User: The target is aspartate kinase from Calditrichota, possibly a single domain: MKIGGLLERNGLTLYQIRSRRDQPGMAATILKFYARRQINIEYLTEAGSPQGDAVLHVCIDDDHFEEVQEFMRENPMAIKDLQIHYERHMSTIGIYGPHFREKPGIGARFCSLLGNAGINIHGISSSISSICCVIKTVHIEDARRAILSYFRLP
The starting minibinder is: NDDFRIRFRIYAITYDDDDDDDYYVFFRILGFFEDDDFTIFIDIDGYIEIDDDGDVSIYATVEIYISSPGGPFTRIEFDFSESFSN

Here is the predicted structure of the unmutated complex.
Amino acid sequence: MKIGGLLERNGLTLYQIRSRRDQPGMAATILKFYARRQINIEYLTEAGSPQGDAVLHVCIDDDHFEEVQEFMRENPMAIKDLQIHYERHMSTIGIYGPHFREKPGIGARFCSLLGNAGINIHGISSSISSICCVIKTVHIEDARRAILSYFRLP
Amino acid sequence: NDDFRIRFRIYAITYDDDDDDDYYVFFRILGFFEDDDFTIFIDIDGYIEIDDDGDVSIYATVEIYISSPGGPFTRIEFDFSESFSN
């Protein structure tokens, strides 16, 4: 299948932010911190859970990791109702192109190519023009190869 | 107490060389707005299509994340398209 190209971003920290079921809306505190400190959000998506709570998946540049950790240590009341997990050394990799809403099953194909290569997907998002996922950086070359086994560059 | 920032990125310009002569400009707009009451994140991901006649079409997915004091974090997502012809 022909696409416009690949996009990759390396050197990211993935934060997985979950509000406790009885404390909705608290995840915004971390996002407010990123914005006020001019920390660029490189990836953001929301996934539902079987328990009905929202989980935000946020990637920022690894260079900001210590600043975020310091914020959390200094502001325990601001994050007391959050469950925050992080993973360092993450990358985003995605495809972009025109007319993706007119290509049924393109997202499933993208995921199956990575899954068949044994690459764990830590988050996924899609738009009218892109499909993007979060993976460990160590897998970036295998991910690229798996994607390009089906998707063709111009 | 207000903060508004936009990060605009054009990350590709492509030319479809075999099927038609359309040009595609792929873009992403990340926006943040905050006042005393609301925090809003905006993520617009899409493309502009320009055909041989100069007709322009814009296609985007818009994601909006809204938080208010004491309220839930709300996510809104929709596709947008608009066409302009001579």
Where do they meet?

Expert: The binder's strands cover target strand residues such as E42, L44 and Y96, the helix carrying K32 and R36, and loops around P98 and I128. Every structure and binding effect described here is computed, not measured.

User: The first step makes two binder replacements, F41->Q and D79->L. What happens?

Expert: Computed binding goes down. Binder F41 rests against target I41, whereas glutamine meets target L44, and leucine gives up D79's salt bridge to target R101. Either loss could matter.

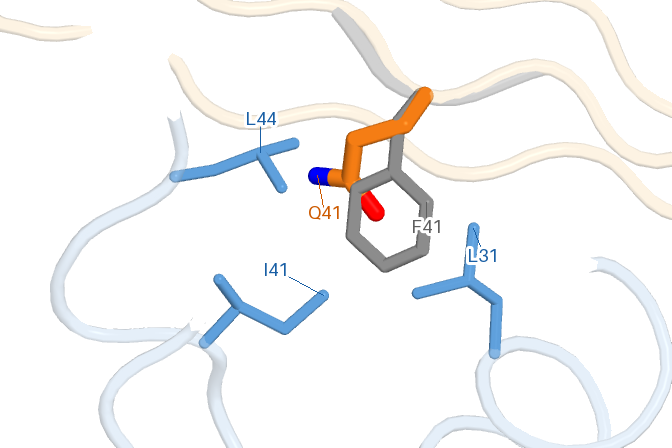
F41->Q near target L31, I41 and L44, with the old side chain gray, the new one orange and target residues blue. Each close-up shows one of several predicted models, with close polar atoms joined by dashes; a bond that most other predictions lack is treated as absent in the text.

User: What about F26->I with Y47->T?

Expert: Predicted affinity is far lower. The original rings cover target Y96, G97, P98 and S129, and binder Y47 hydrogen-bonds to target H99. Smaller side chains probably cannot span this surface, but the variant cannot be placed reliably, so its contacts are unknown.

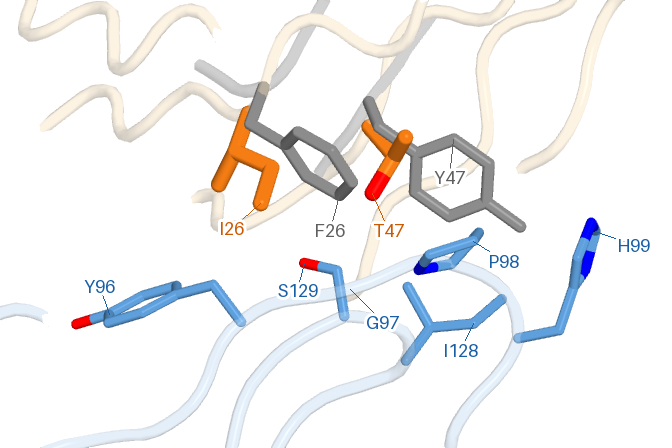
F26->I and Y47->T near target Y96, P98, H99 and S129.

User: And E49->L with Y59->I?

Expert: The pair underperforms in silico. Position 49 loses a marginal contact with target H99, while 59 still meets target I128. Binder Y47 also loses its hydrogen bond to the target H99 backbone, which may contribute.

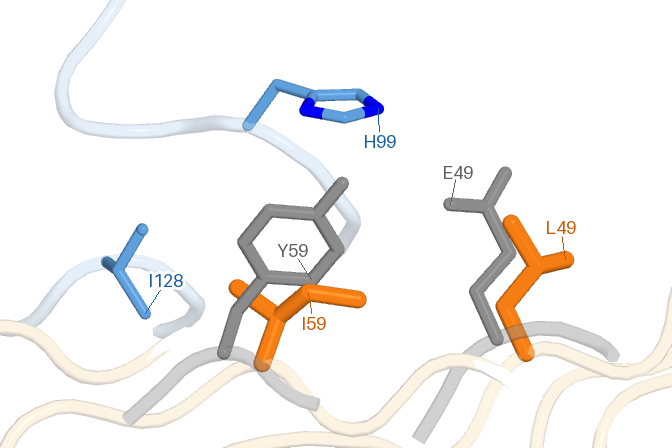
E49->L and Y59->I beside target H99 and I128.

User: How do R5->K and F73->N fare?

Expert: They are disfavored by the calculation. Position 5 trades target A35 and Q38 for a hydrogen bond to N40. Position 73 trades hydrophobic contact with target L31 and L56 for a bond to the G25 backbone.

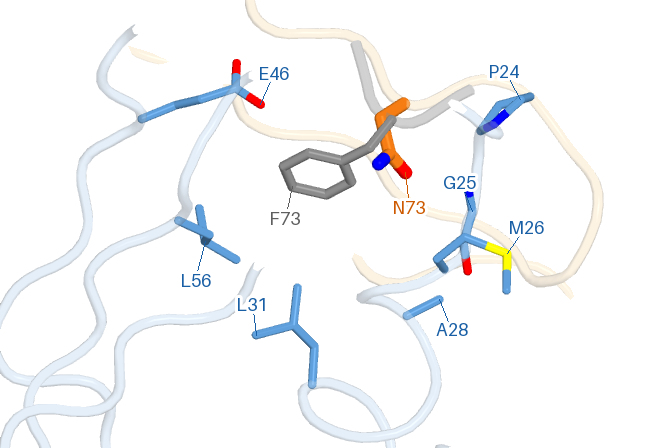
F73->N near target G25, L31 and L56.

User: What does F73->E do alone?

Expert: Computed binding is about unchanged. Glutamate lies against target G25 and hydrogen-bonds to the A27 backbone, though it nears the target's like-charged E46. The ring therefore seems dispensable, but the starting design stays.

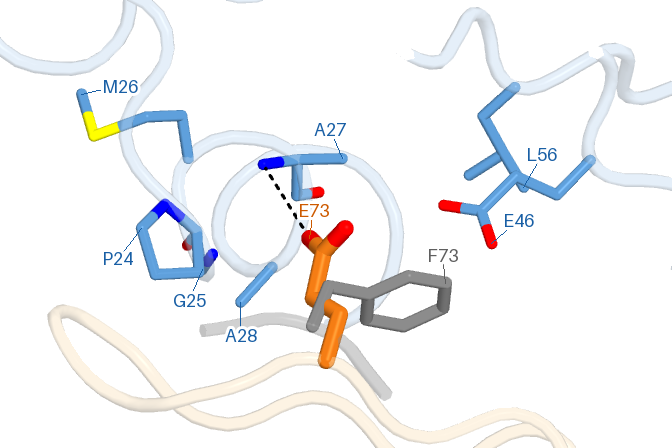
F73->E near target G25, A27 and E46.

User: And R5->S with A60->L?

Expert: This is a poorer predicted binder. Serine loses arginine's hydrogen bond to the target A35 backbone and its contact with Q38, while position 60 still only grazes target I128. Arginine's reach may matter, though neither step replacing it isolates that.

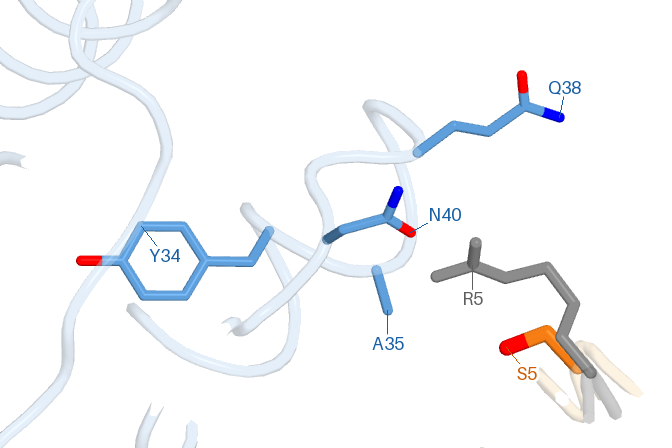
R5->S near target A35, Q38 and N40.

User: What about E34->W?

Expert: Predicted affinity stays about level, and the replacement is not kept. A salt bridge to target R36 gives way to contact with target A35, perhaps an even trade.

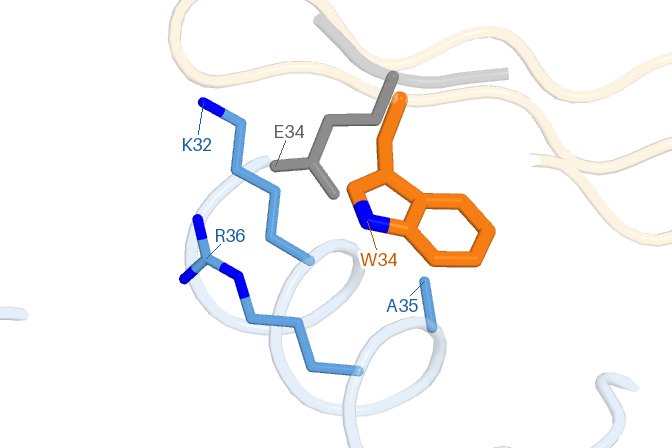
E34->W beside target K32, A35 and R36.

User: And Y11->I with Y65->F?

Expert: They perform much like the start in silico and are set aside. Isoleucine still contacts target L7 and Y96, while phenylalanine keeps target L44 and L56 and adds T45. Neither hydroxyl appears essential.

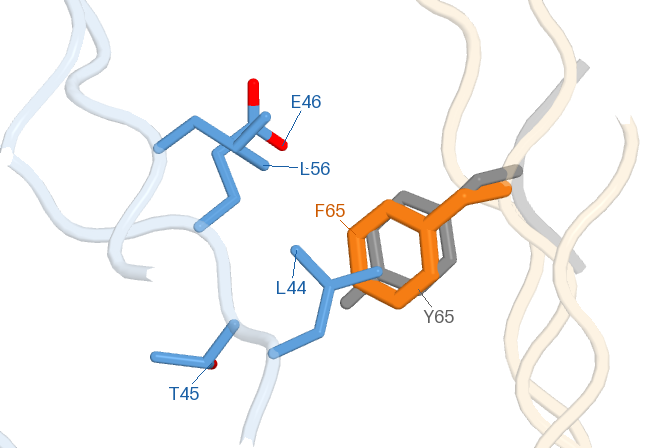
Y65->F beside target L44, T45 and L56.

User: What follows from T39->S and A60->R?

Expert: Computed binding goes down sharply. Serine loses threonine's hydrogen bond and packing with target K32, while arginine, like alanine, only brushes target I128. The lost grip may matter, but the contacts hardly explain so large a drop.

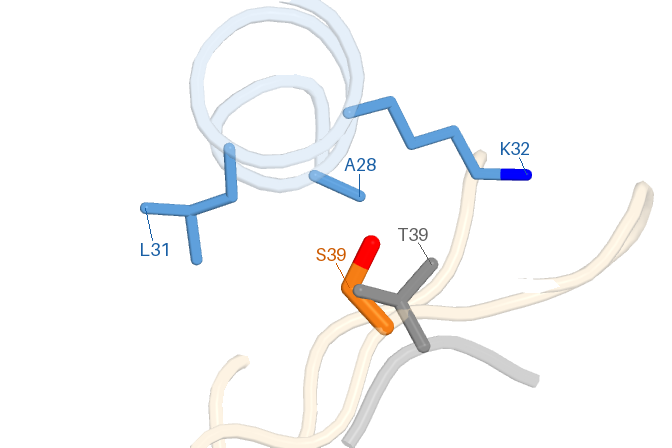
T39->S near target A28, L31 and K32.

User: How does E34->D do?

Expert: It is favored by the calculation and gives the best design so far. Glutamate pairs only with target R36, whereas aspartate forms salt bridges to both K32 and R36 and nestles against A35. The shorter side chain seems to place its charge better on this basic helix. Binder D35 and G71 also gain backbone hydrogen bonds.

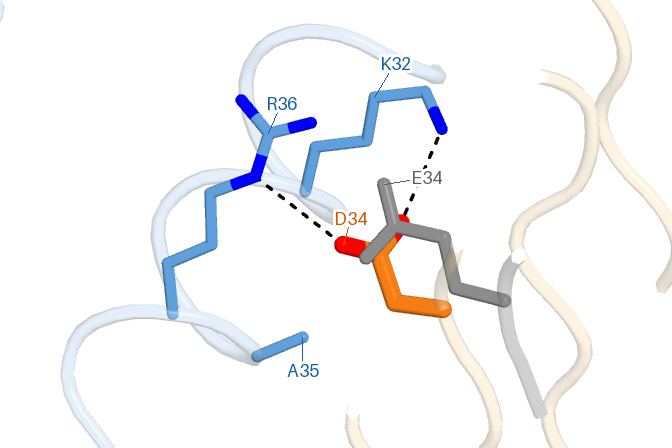
E34->D beside target K32, A35 and R36.

User: On that design, what about Y15->W with Y65->F?

Expert: Predicted affinity is higher, and both carry forward. Binder Y15 has no lasting contact, but the larger tryptophan reaches target K2, I3 and P98. Position 65 keeps target L44 and loses L56. The added aromatic contact is a plausible cause, though it is not tested alone.

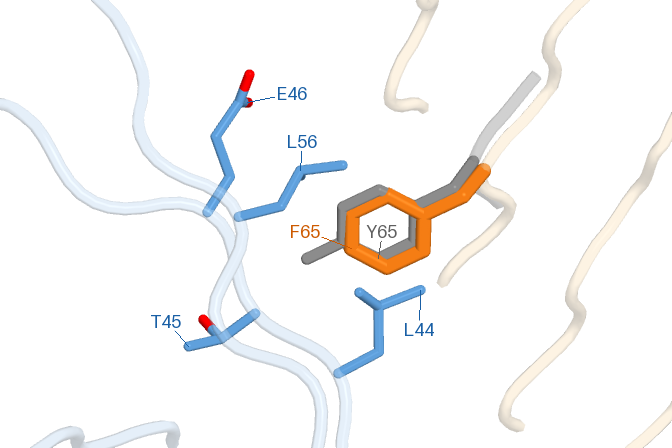
Y65->F near target L44, T45, E46 and L56.

User: And I13->P with R28->Q?

Expert: The pair outperforms the best design so far in silico, and both are kept. Proline retains contact with target G4 and adds Y96, possibly also stiffening the binder loop. Position 28 has no stable target partner either way. Elsewhere, binder R9 pairs with target E42, and binder E49 hydrogen-bonds to target H99.

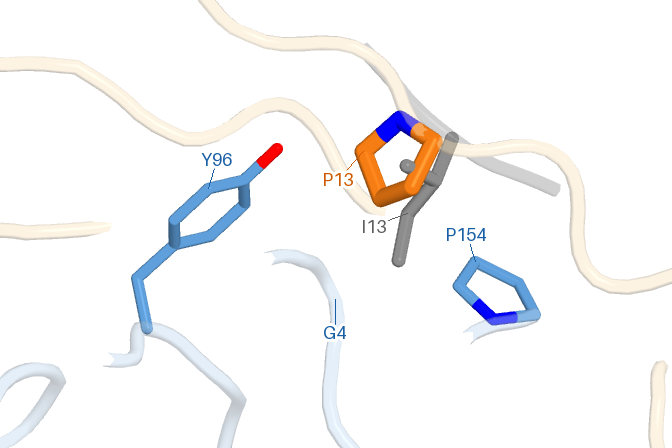
I13->P near target G4, Y96 and P154.

User: What do Y24->S and F26->Y do?

Expert: They make a far poorer predicted binder. Serine loses the ring's contact with target P98, while tyrosine 26 keeps target Y96 through P98 and adds S129. Binder P13 and W15 both lose contacts, suggesting that their loop is displaced.

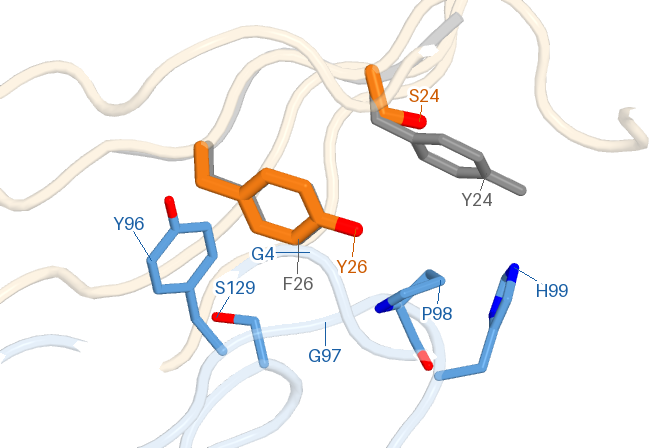
Y24->S and F26->Y near target Y96, P98 and S129.

User: How about R7->K with F41->Y?

Expert: The calculation disfavors them. Lysine loses arginine's salt bridge to target E42 and hydrogen bond to the I41 backbone. Tyrosine meets target I41 and L44 just as phenylalanine does, so the visible loss is at position 7, although the added hydroxyl could also cost something.

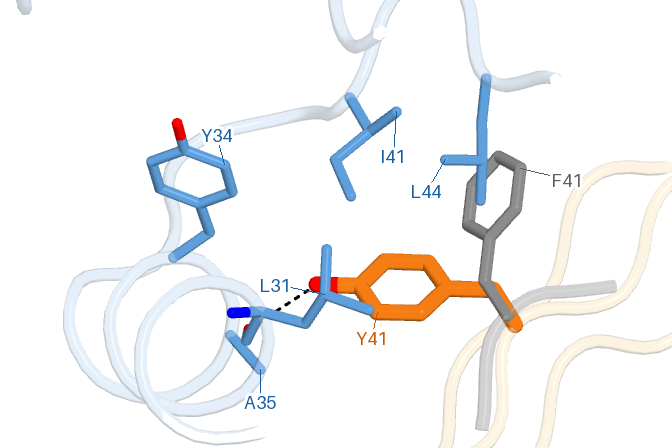
F41->Y near target L31, I41 and L44.

User: And F26->Y with D45->V?

Expert: Predicted affinity is much lower. Tyrosine adds target G4, and valine settles against target S127 in the serine-rich turn that aspartate skims. Binder P13 and W15 lose the same contacts as in the other F26->Y step, hinting that the hydroxyl crowds their loop.

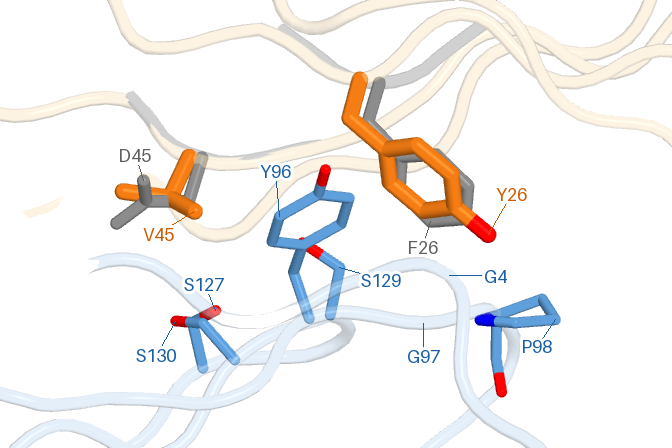
F26->Y and D45->V near target G4, Y96, P98 and S127.

User: What about D45->Q with Y47->S?

Expert: This step underperforms in silico. Glutamine gains a hydrogen bond to target S130, but serine gives up tyrosine's contact with target P98 and its bonds to H99, presumably because it is too short.

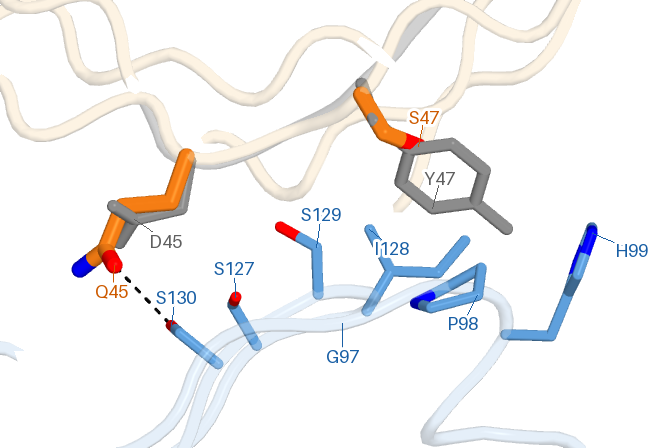
D45->Q and Y47->S near target P98, H99 and S130.

User: And R7->W by itself?

Expert: Computed binding goes down. Tryptophan only skims target N40, losing the E42 salt bridge and the I41 backbone bond. Bulk apparently cannot substitute for arginine's charge and hydrogen-bond donors.

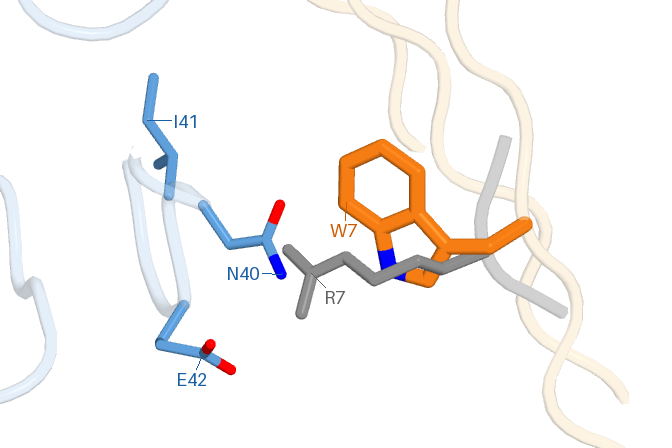
R7->W beside target N40, I41 and E42.

User: What does G71->E change?

Expert: Predicted affinity is about the same, so glycine stays. The hydrogen bond to target G25 joins two backbones and survives the added side chain.

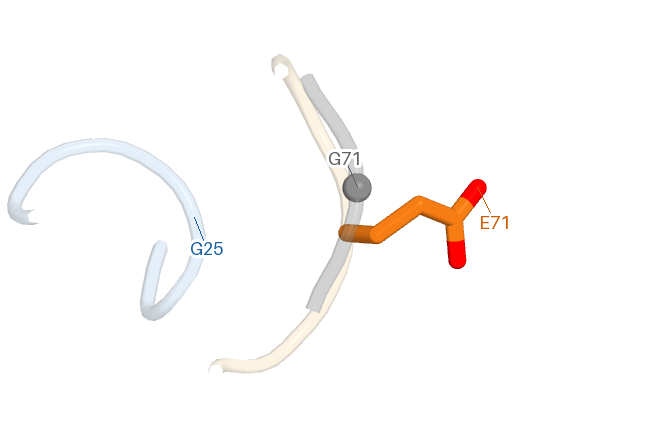
G71->E beside target G25.

User: And R7->K with P13->H?

Expert: They are strongly disfavored by the calculation. Lysine keeps the salt bridge to target E42 here but loses N40 and the I41 backbone bond. Histidine hydrogen-bonds to target Y96 but leaves G4. Arginine's branched tip and proline's rigidity may both be missed.

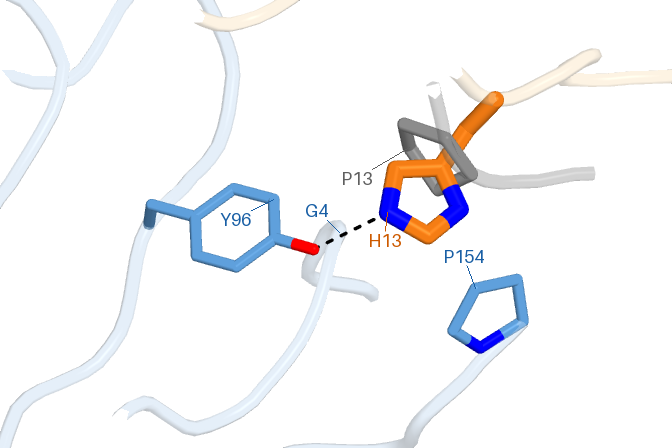
P13->H near target G4, Y96 and P154.

User: Which design is best overall?

Expert: The one carrying I13->P, Y15->W, R28->Q, E34->D and Y65->F, a far better predicted binder than the start, with a confidently modelled interface.
Its sequence is: NDDFRIRFRIYAPTWDDDDDDDYYVFFQILGFFDDDDFTIFIDIDGYIEIDDDGDVSIYATVEIFISSPGGPFTRIEFDFSESFSN

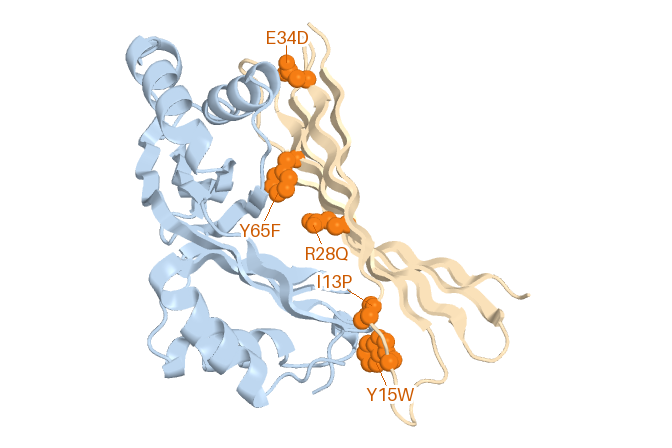
The final complex, with the target pale blue, the binder pale orange and side chains that differ from the start as orange spheres.

User: What does this target want from a binder?

Expert: The predictions favor aspartate at binder position 34, facing target K32 and R36, and arginine at 7, reaching target E42 and the I41 backbone. Single replacements support both.

Paired replacements suggest, less directly, an aromatic cluster of binder W15, Y24, F26 and Y47 around target P98, with binder P13 against target G4 and Y96. They also support keeping binder R5 and T39 for hydrogen bonds, F41 for hydrophobic contact and D79 for its salt bridge. Binder positions 11, 65, 71 and 73 appear more tolerant.

Computed binding argues against shrinking the rings around target P98, adding a hydroxyl at binder position 26, or giving up arginine at 7, even for a lysine of the same charge.